# Interface mutations in a minibinder against an Enterococcus response regulator

The target is a response regulator from Enterococcus, possibly a single domain of it.

Target sequence: MLKIFICDDEEIHRNRITNIIKNYVMMMDYDVEFQLAADNPYDILSYVSANKTEGIYFLDIDLNSDINGVELGKQIRLYDPTAKIIFVTTYTDFVYLTFLYKVEALDYIIKDNEEQLQQKIISCIDIAIERYMNTALSTREQIWLKSGAVDVKLYVDEILFFSSSPTPHKLIVHLDNRMIEYAKKLKN

Starting binder sequence: MSEAMSELIEEFARILLLFGRVGPEEELDRLAERFNKAAEEEDEEEMQRVVDEAARLNREYRRRARQ

In silico complex, binder last:
């Protein structure tokens, strides 16, 4: 099930965005779950690191934290490779534009223009769901492997073969252009 | 800050999200620095010129990537 997340350290903005999303999802009867509106990036990261997640993420950039929304987006994608990331931020955050191109995101929205904010958020939800449904229609069987401290998603049809590892309790999965050492049990 | 400036910032950001997949990092940094300076000075005409240049370069680099 596709899940929706918000991260914005300002309660007024967080609540407004939350209400727009919840009302729209309910009105459209979308099969998505509003999961979490966080005031700090680590609440988002704690969730996605502990739970297999396919999500839509509405991120402010200046989070008054040691990691900003651009870095949060990069880290989310390590756990959720299909993450649909939308930046919803203030006018003054244009100083972060030099880092923006290093993150794959759907859109960048300035929340200071309240008149258009709702329509822009709604449009991003529609696009994100459409892309999720298109990916699901092309669904390839996938598995999750634990490689060191990181969970790695692989498509089963990209796996050439498995081999033993010199490290006890580990295996090596061979892909066309790389090999990954992982713990013996496969995660779903 | 005007609504027009906000729209230019959003448009430039969208181009950066697309351009970053094909464009050289140094060129992207140059465009972003130029845009940020124009935005600080509230120079909408310069902001628009940077947006137009970024869009043109994005199309050119995407064409090269398909070669």
């Amino acid at each position: 099930m596709l899940k929706i997340f918000i991260c914005d350290d300002e309660e007024i903005h967080r609540n407004r965005i939350t209400n727009i999303i919840k009302n729209y999802v309910m009105m459209m009867d979308y099969d998505v779950e509003f999961q979490l509106a966080a005031d700090n990036p680590y609440d988002i990261l704690s969730y996605v690191s502990a739970n297999k997640t396919e999500g839509i993420y509405f991120l402010d950039i200046d989070l008054n934290s040691d990691i900003n929304g651009v870095e949060l987006g990069k880290q989310i994608r390590l756990y959720d490779p299909t993450a649909k990331i939308i930046f919803v931020t203030t006018y003054t955050d244009f100083v972060y534009l030099t880092f923006l191109y290093k993150v794959e995101a759907l859109d960048y929205i300035i929340k200071d223009n309240e008149e258009q904010l709702q329509q822009k958020i709604i449009s991003c939800i529609d696009i994100a769901i459409e892309r999720y449904m298109n990916t699901a229609l092309s669904t390839r069987e996938q598995i999750w492997l634990k490689s060191g401290a990181v969970d790695v998603k692989l498509y089963v049809d990209e796996i050439l073969f498995f081999s033993s590892s010199p490290t006890p309790h580990k295996l090596i999965v061979h892909l066309d252009n790389r090999m990954i050492e992982y713990a013996k049990k496969l995660k779903n | 800050m005007s609504e027009a400036m906000s729209e230019l910032i959003e448009e430039f950001a969208r181009i950066l999200l697309l351009f970053g997949r094909v464009g050289p990092e140094e060129e992207l940094d140059r465009l972003a620095e130029r845009f940020n300076k124009a935005a600080e000075e509230e120079d909408e005409e310069e902001m628009q010129r940077v947006v137009d240049e970024a869009a043109r370069l994005n199309r050119e680099y995407r064409r090269r990537a398909r070669q």

All structures and outcomes described here are predictions, and none rests on a binding measurement.

## L17F

L17F gives a large predicted loss against the starting design, which serves as the first parent sequence. Binder Leu17, in helix 1, rests against target Leu100, Ala105 and Asp107, whereas the mutant has no reliably modelled binding position. A rigid aromatic ring is probably too bulky for this site.

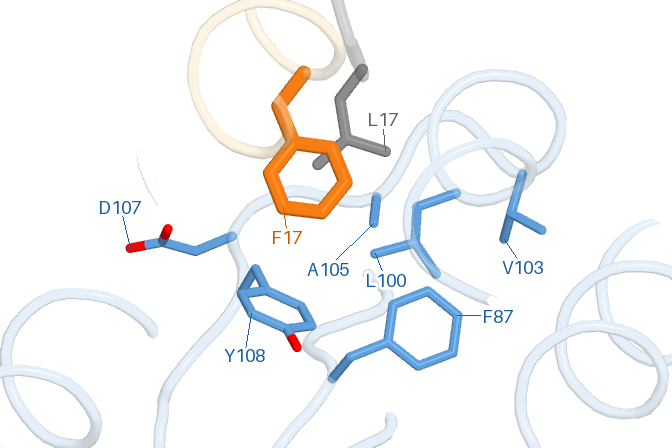
L17F near target Leu100, Ala105 and Asp107, with the old side chain in gray, the new one in orange and target residues in blue. In every panel, a dashed line is a polar contact in that particular model; the discussion ignores those that don't recur across predictions.

## G20R

The G20R mutant ranks worse than the parent sequence. Binder Gly20, in helix 1, only grazes target Tyr101. The mutant cannot be placed with confidence, perhaps because the close approach that glycine allows leaves little room for arginine.

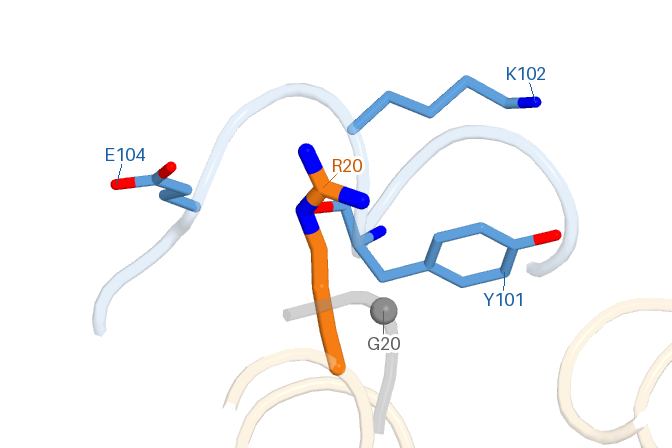
G20R beside target Tyr101, Lys102 and Glu104.

## I9T/L17I

I9T/L17I is predicted to weaken binding. In helix 1 of the parent sequence, Ile9 contacts target Phe94 and Ile110, and Leu17 meets the patch around target Leu100. Threonine is smaller and more polar, while isoleucine at 17 branches closer to the backbone. The mutant's placement is uncertain, and either mutation could be responsible.

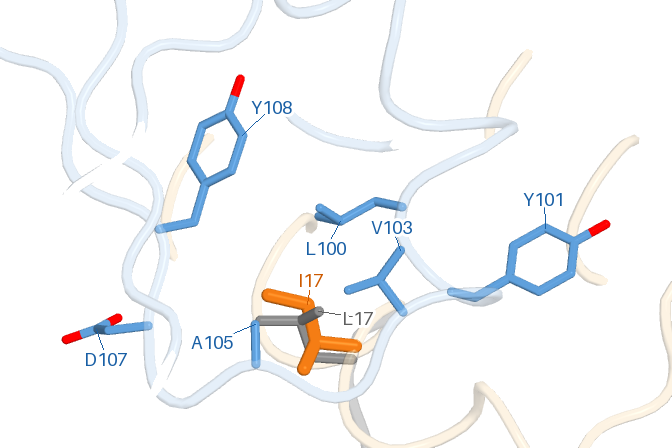
L17I overlaid on the parent pose, with target Leu100, Ala105 and Asp107.

## A39Y

A predicted loss follows from A39Y. Binder Ala39, in helix 2, sets its methyl group against target Phe94. Tyrosine could in principle stack on that ring, but no dependable complex emerges, suggesting that the space suits a small side chain.

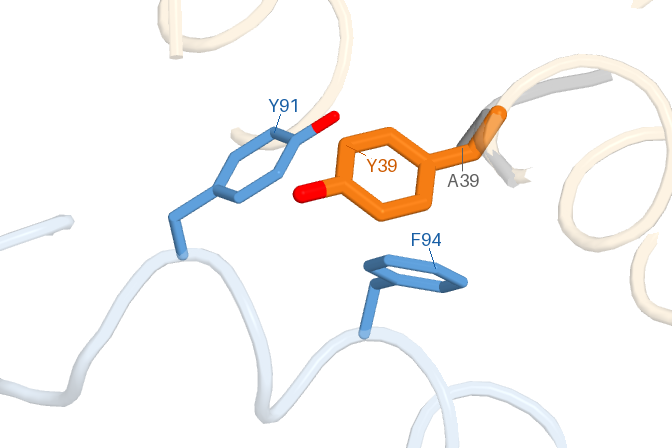
A39Y overlaid on the parent pose, with target Tyr91 and Phe94.

## A13G/L28F

A13G/L28F ranks worse. Binder Ala13 in helix 1 touches target Tyr108, and binder Leu28 in helix 2 touches target Tyr101; the mutant's contacts cannot be assigned reliably. Glycine removes a packing methyl group and tends to destabilize helices, which may explain the loss, although the added ring at 28 is not tested separately.

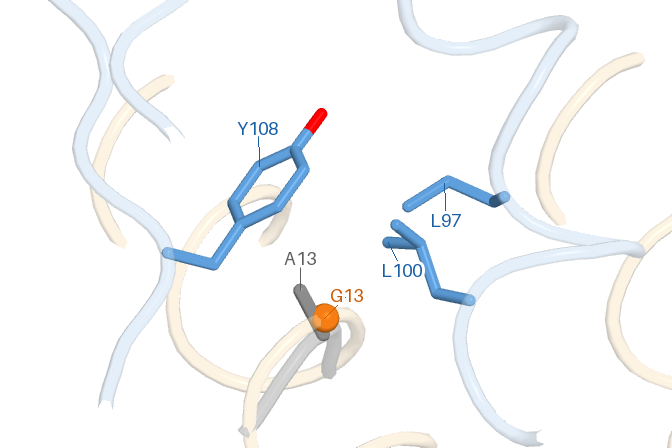
A13G among target Leu97, Leu100 and Tyr108.

## A32H/F35R

A32H/F35R is predicted to weaken binding greatly. On binder helix 2, Ala32 lies against target Thr98, and Phe35 against target Leu97. The mutant finds no convincing binding position. Histidine may crowd a close contact, and arginine would bring a charge to a nonpolar surface.

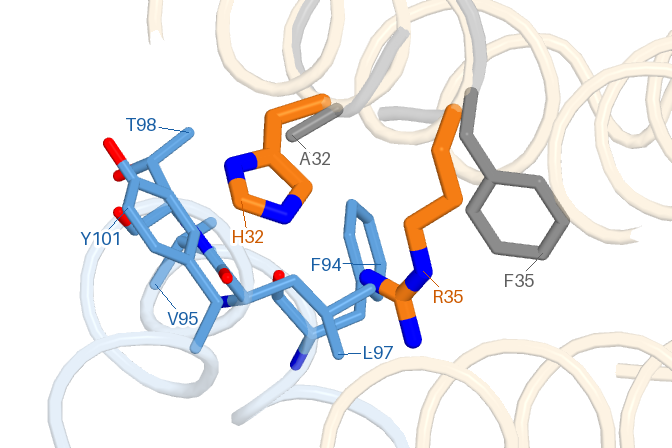
A32H/F35R overlaid on the parent pose, near target Phe94, Leu97 and Thr98.

## R14E/A32K

For R14E/A32K, the predicted loss is large. Binder Arg14, in helix 1, forms a salt bridge with target Asp107, which glutamate would be expected to repel. Lysine at 32 puts a long, charged chain where alanine meets target Thr98. Either could account for the lack of a well-defined complex.

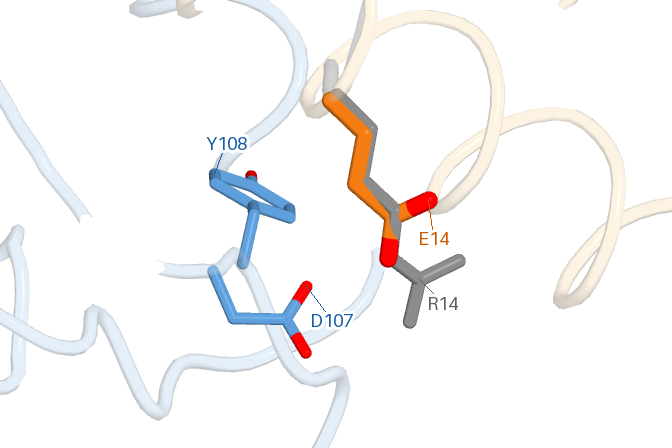
R14E overlaid on the parent pose, with target Asp107 and Tyr108.

## L17K/R21I

The L17K/R21I mutant ranks far worse. Binder Leu17 covers target Leu100 and Ala105, while Arg21, further along binder helix 1, only brushes target Glu104. No trustworthy pose is available for the mutant. Burying lysine is plausibly costly, and isoleucine gives up any charge attraction to Glu104.

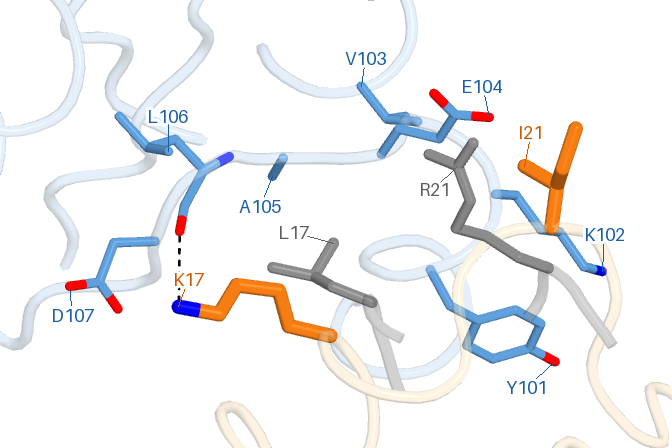
L17K/R21I along target Val103, Glu104, Ala105 and Asp107.

## L17Y/F35Y

L17Y/F35Y brings a large predicted loss. Tyrosines replace binder Leu17 and Phe35, which contact target Leu100 and Leu97 respectively, and the binding position becomes uncertain. The result resembles L17F and fits a size limit at 17, though a hydroxyl at 35 may also be unfavorable.

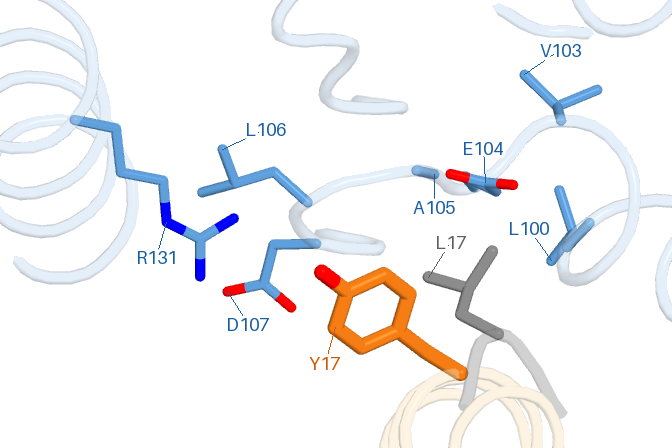
L17Y near target Leu100, Val103, Ala105 and Asp107.

## E25S/A39Y

Binding is predicted to weaken with E25S/A39Y. In binder helix 2, Glu25 lies along target Tyr101 and Ala39 against target Phe94; the new contacts are unresolved. Serine may be too short to reach Tyr101, but A39Y alone already ranks worse, so the effect of E25S is unclear. The starting design remains the parent sequence.

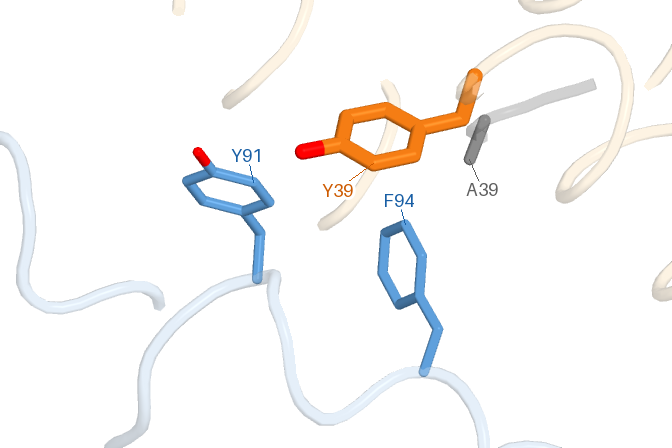
A39Y beside target Tyr91 and Phe94.

## S6I/N36Q

S6I/N36Q gives a predicted gain and becomes the parent sequence. In binder helix 1, Ser6 scarcely reaches target Tyr91 and Ile110, whereas Ile6 presses against both. In helix 2, binder Asn36 contacts target Phe94; the longer Gln36 hydrogen-bonds to the backbone of target Phe94 and Val95 and packs against them and Leu97.

Elsewhere, binder Glu10 loses its packing with target Ile109, as does binder Arg14 with target Asp107. The added nonpolar contact and hydrogen bonds appear to outweigh this, although neither mutation can be credited alone.

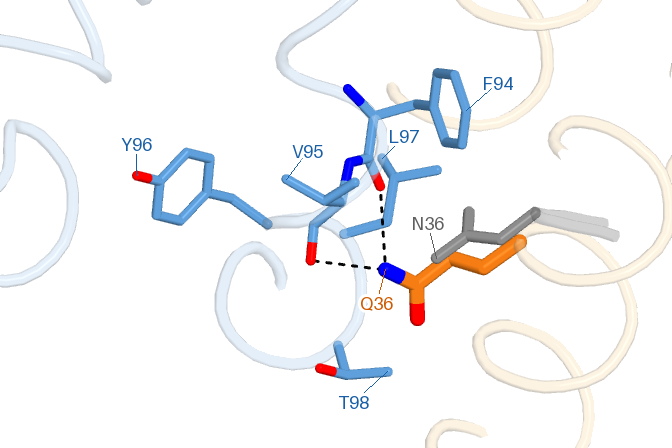
N36Q with target Phe94, Val95 and Leu97.

## I9T

I9T is predicted to strengthen binding and is carried forward. Binder Ile9 contacts target Phe94 and Ile110; Thr9 keeps Ile110 and exchanges Phe94 for Tyr91. Binder Met5 takes over from Ile6 against target Tyr91, and binder Met1 reaches target Asp112.

The smaller branched side chain may let this end of helix 1 settle more favorably. The result also points to L17I as the liability in I9T/L17I, though the parent sequence differs.

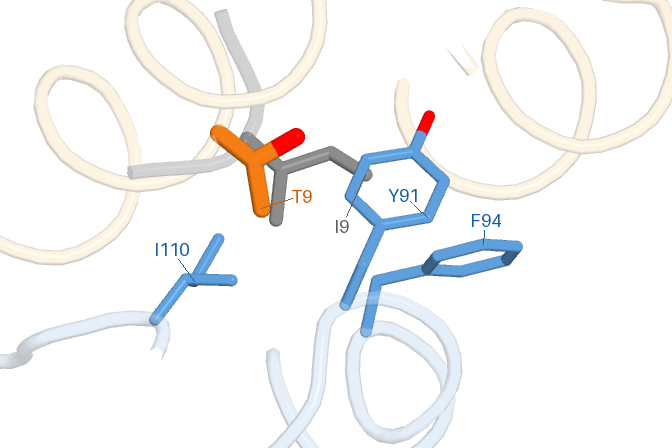
I9T among target Tyr91, Phe94 and Ile110.

## M5L/L28I

M5L/L28I ranks worse and is not retained. Binder Leu5, in helix 1, still contacts target Tyr91, and binder Ile28 still contacts target Tyr101, so the direct contacts do not explain the result. The binder shifts, however: its Met1 leaves target Asp112, and its Leu16 leaves target Leu100 and Tyr101. A new backbone hydrogen bond from binder Ala39 to target Tyr91 apparently does not compensate.

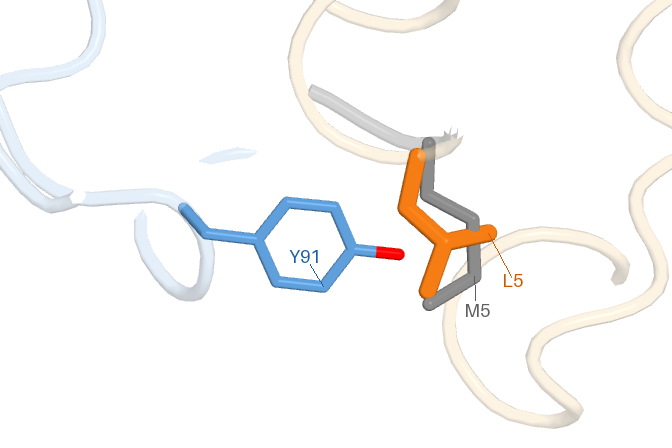
M5L beside target Tyr91, with the parent binder overlaid on the new pose.

## E3R/L28F

The E3R/L28F mutant ranks better and replaces the parent sequence. Binder Glu3, in helix 1, makes only marginal contact with target Asn113 and Gln116, while Arg3 forms a salt bridge with target Glu115. Binder Phe28 keeps leucine's contact with target Tyr101 and extends across Thr98 and Leu100.

As the binder repositions, its Ile6, Leu17 and Arg21 gain contact with target Tyr91, Val103 and Glu104, respectively. Binder Leu16 parts from target Leu100 and Tyr101, and binder Leu17 from target Asp107. Charge pairing and broader packing may both contribute. Since Phe28 is accommodated here, A13G looks the likelier cause of the A13G/L28F loss.

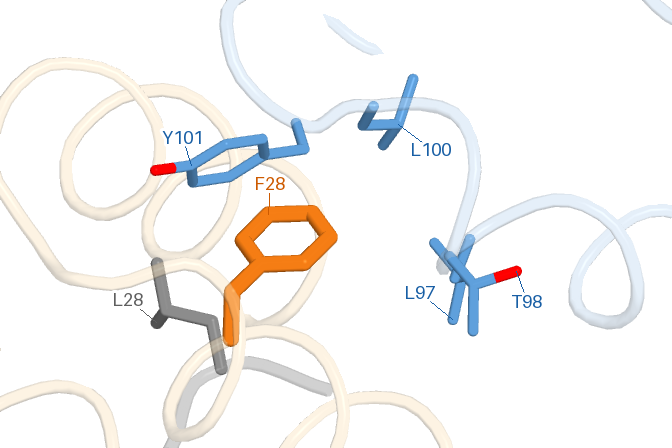
L28F with target Thr98, Leu100 and Tyr101.

## L16I/E40D

A large predicted loss accompanies L16I/E40D, which is not kept. Binder Leu16, in helix 1, contacts target Leu97, but Ile16 meets Tyr101 instead. Binder Glu40, in helix 2, lies against target Phe94, while the shorter Asp40 holds no consistent contact.

The binder moves, losing its Arg3 salt bridge to target Glu115 and its Met1 and Ile6 contacts with target Asp112 and Tyr91. Binder Thr9 gains target Phe94, and binder Glu25 hydrogen-bonds to target Tyr101. Branching or reach seems to matter even when the chemical class is conserved.

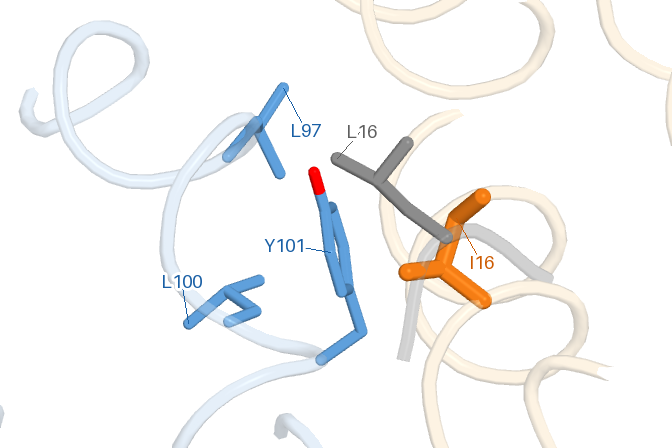
L16I near target Leu97, Leu100 and Tyr101.

## S6I/N36Q/I9T/E3R/L28F combined

The best design carries these five mutations, ranks far better than the start and has a confidently predicted interface.

Final binder sequence: MSRAMIELTEEFARILLLFGRVGPEEEFDRLAERFQKAAEEEDEEEMQRVVDEAARLNREYRRRARQ

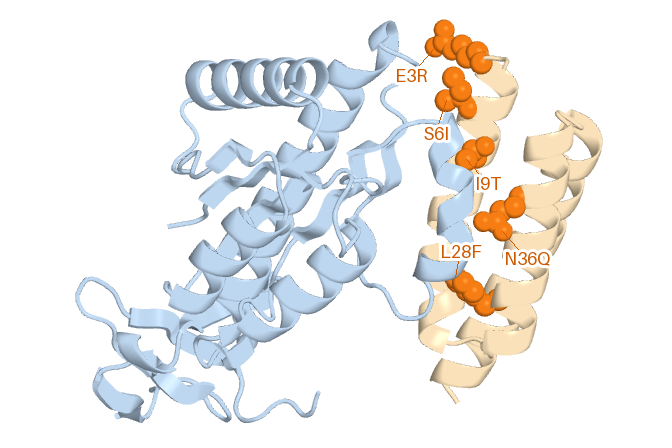
The final complex, with the target in pale blue, the binder in pale orange and side chains that differ from the start as orange spheres.

## What the predictions favor

The predictions favor a closely fitted, mostly nonpolar face across both binder helices. Binder Phe12, Leu16 and Phe35 gather around target Leu97, binder Leu17 covers target Leu100, Val103 and Ala105, and binder Phe28 spans target Thr98, Leu100 and Tyr101. Alanine suits binder positions 13, 32 and 39, against target Tyr108, Thr98 and Phe94. Binder Ile6 and the smaller Thr9 meet target Tyr91 and Ile110.

Around this core, long polar side chains are favored. Binder Arg3, Glu10 and Arg14 pair with target Glu115, Lys120 and Asp107, while binder Glu10 and Gln36 hydrogen-bond to the target backbone.

The clearest things to avoid are an aromatic ring at binder position 17, arginine at 20 and tyrosine at 39. With less certainty, because the mutations come in pairs, the predictions also disfavor charges at 17, 32 or 35, charge reversal at 14, glycine at 13, a shorter side chain at 40, and isoleucine at 16, 17 or 28.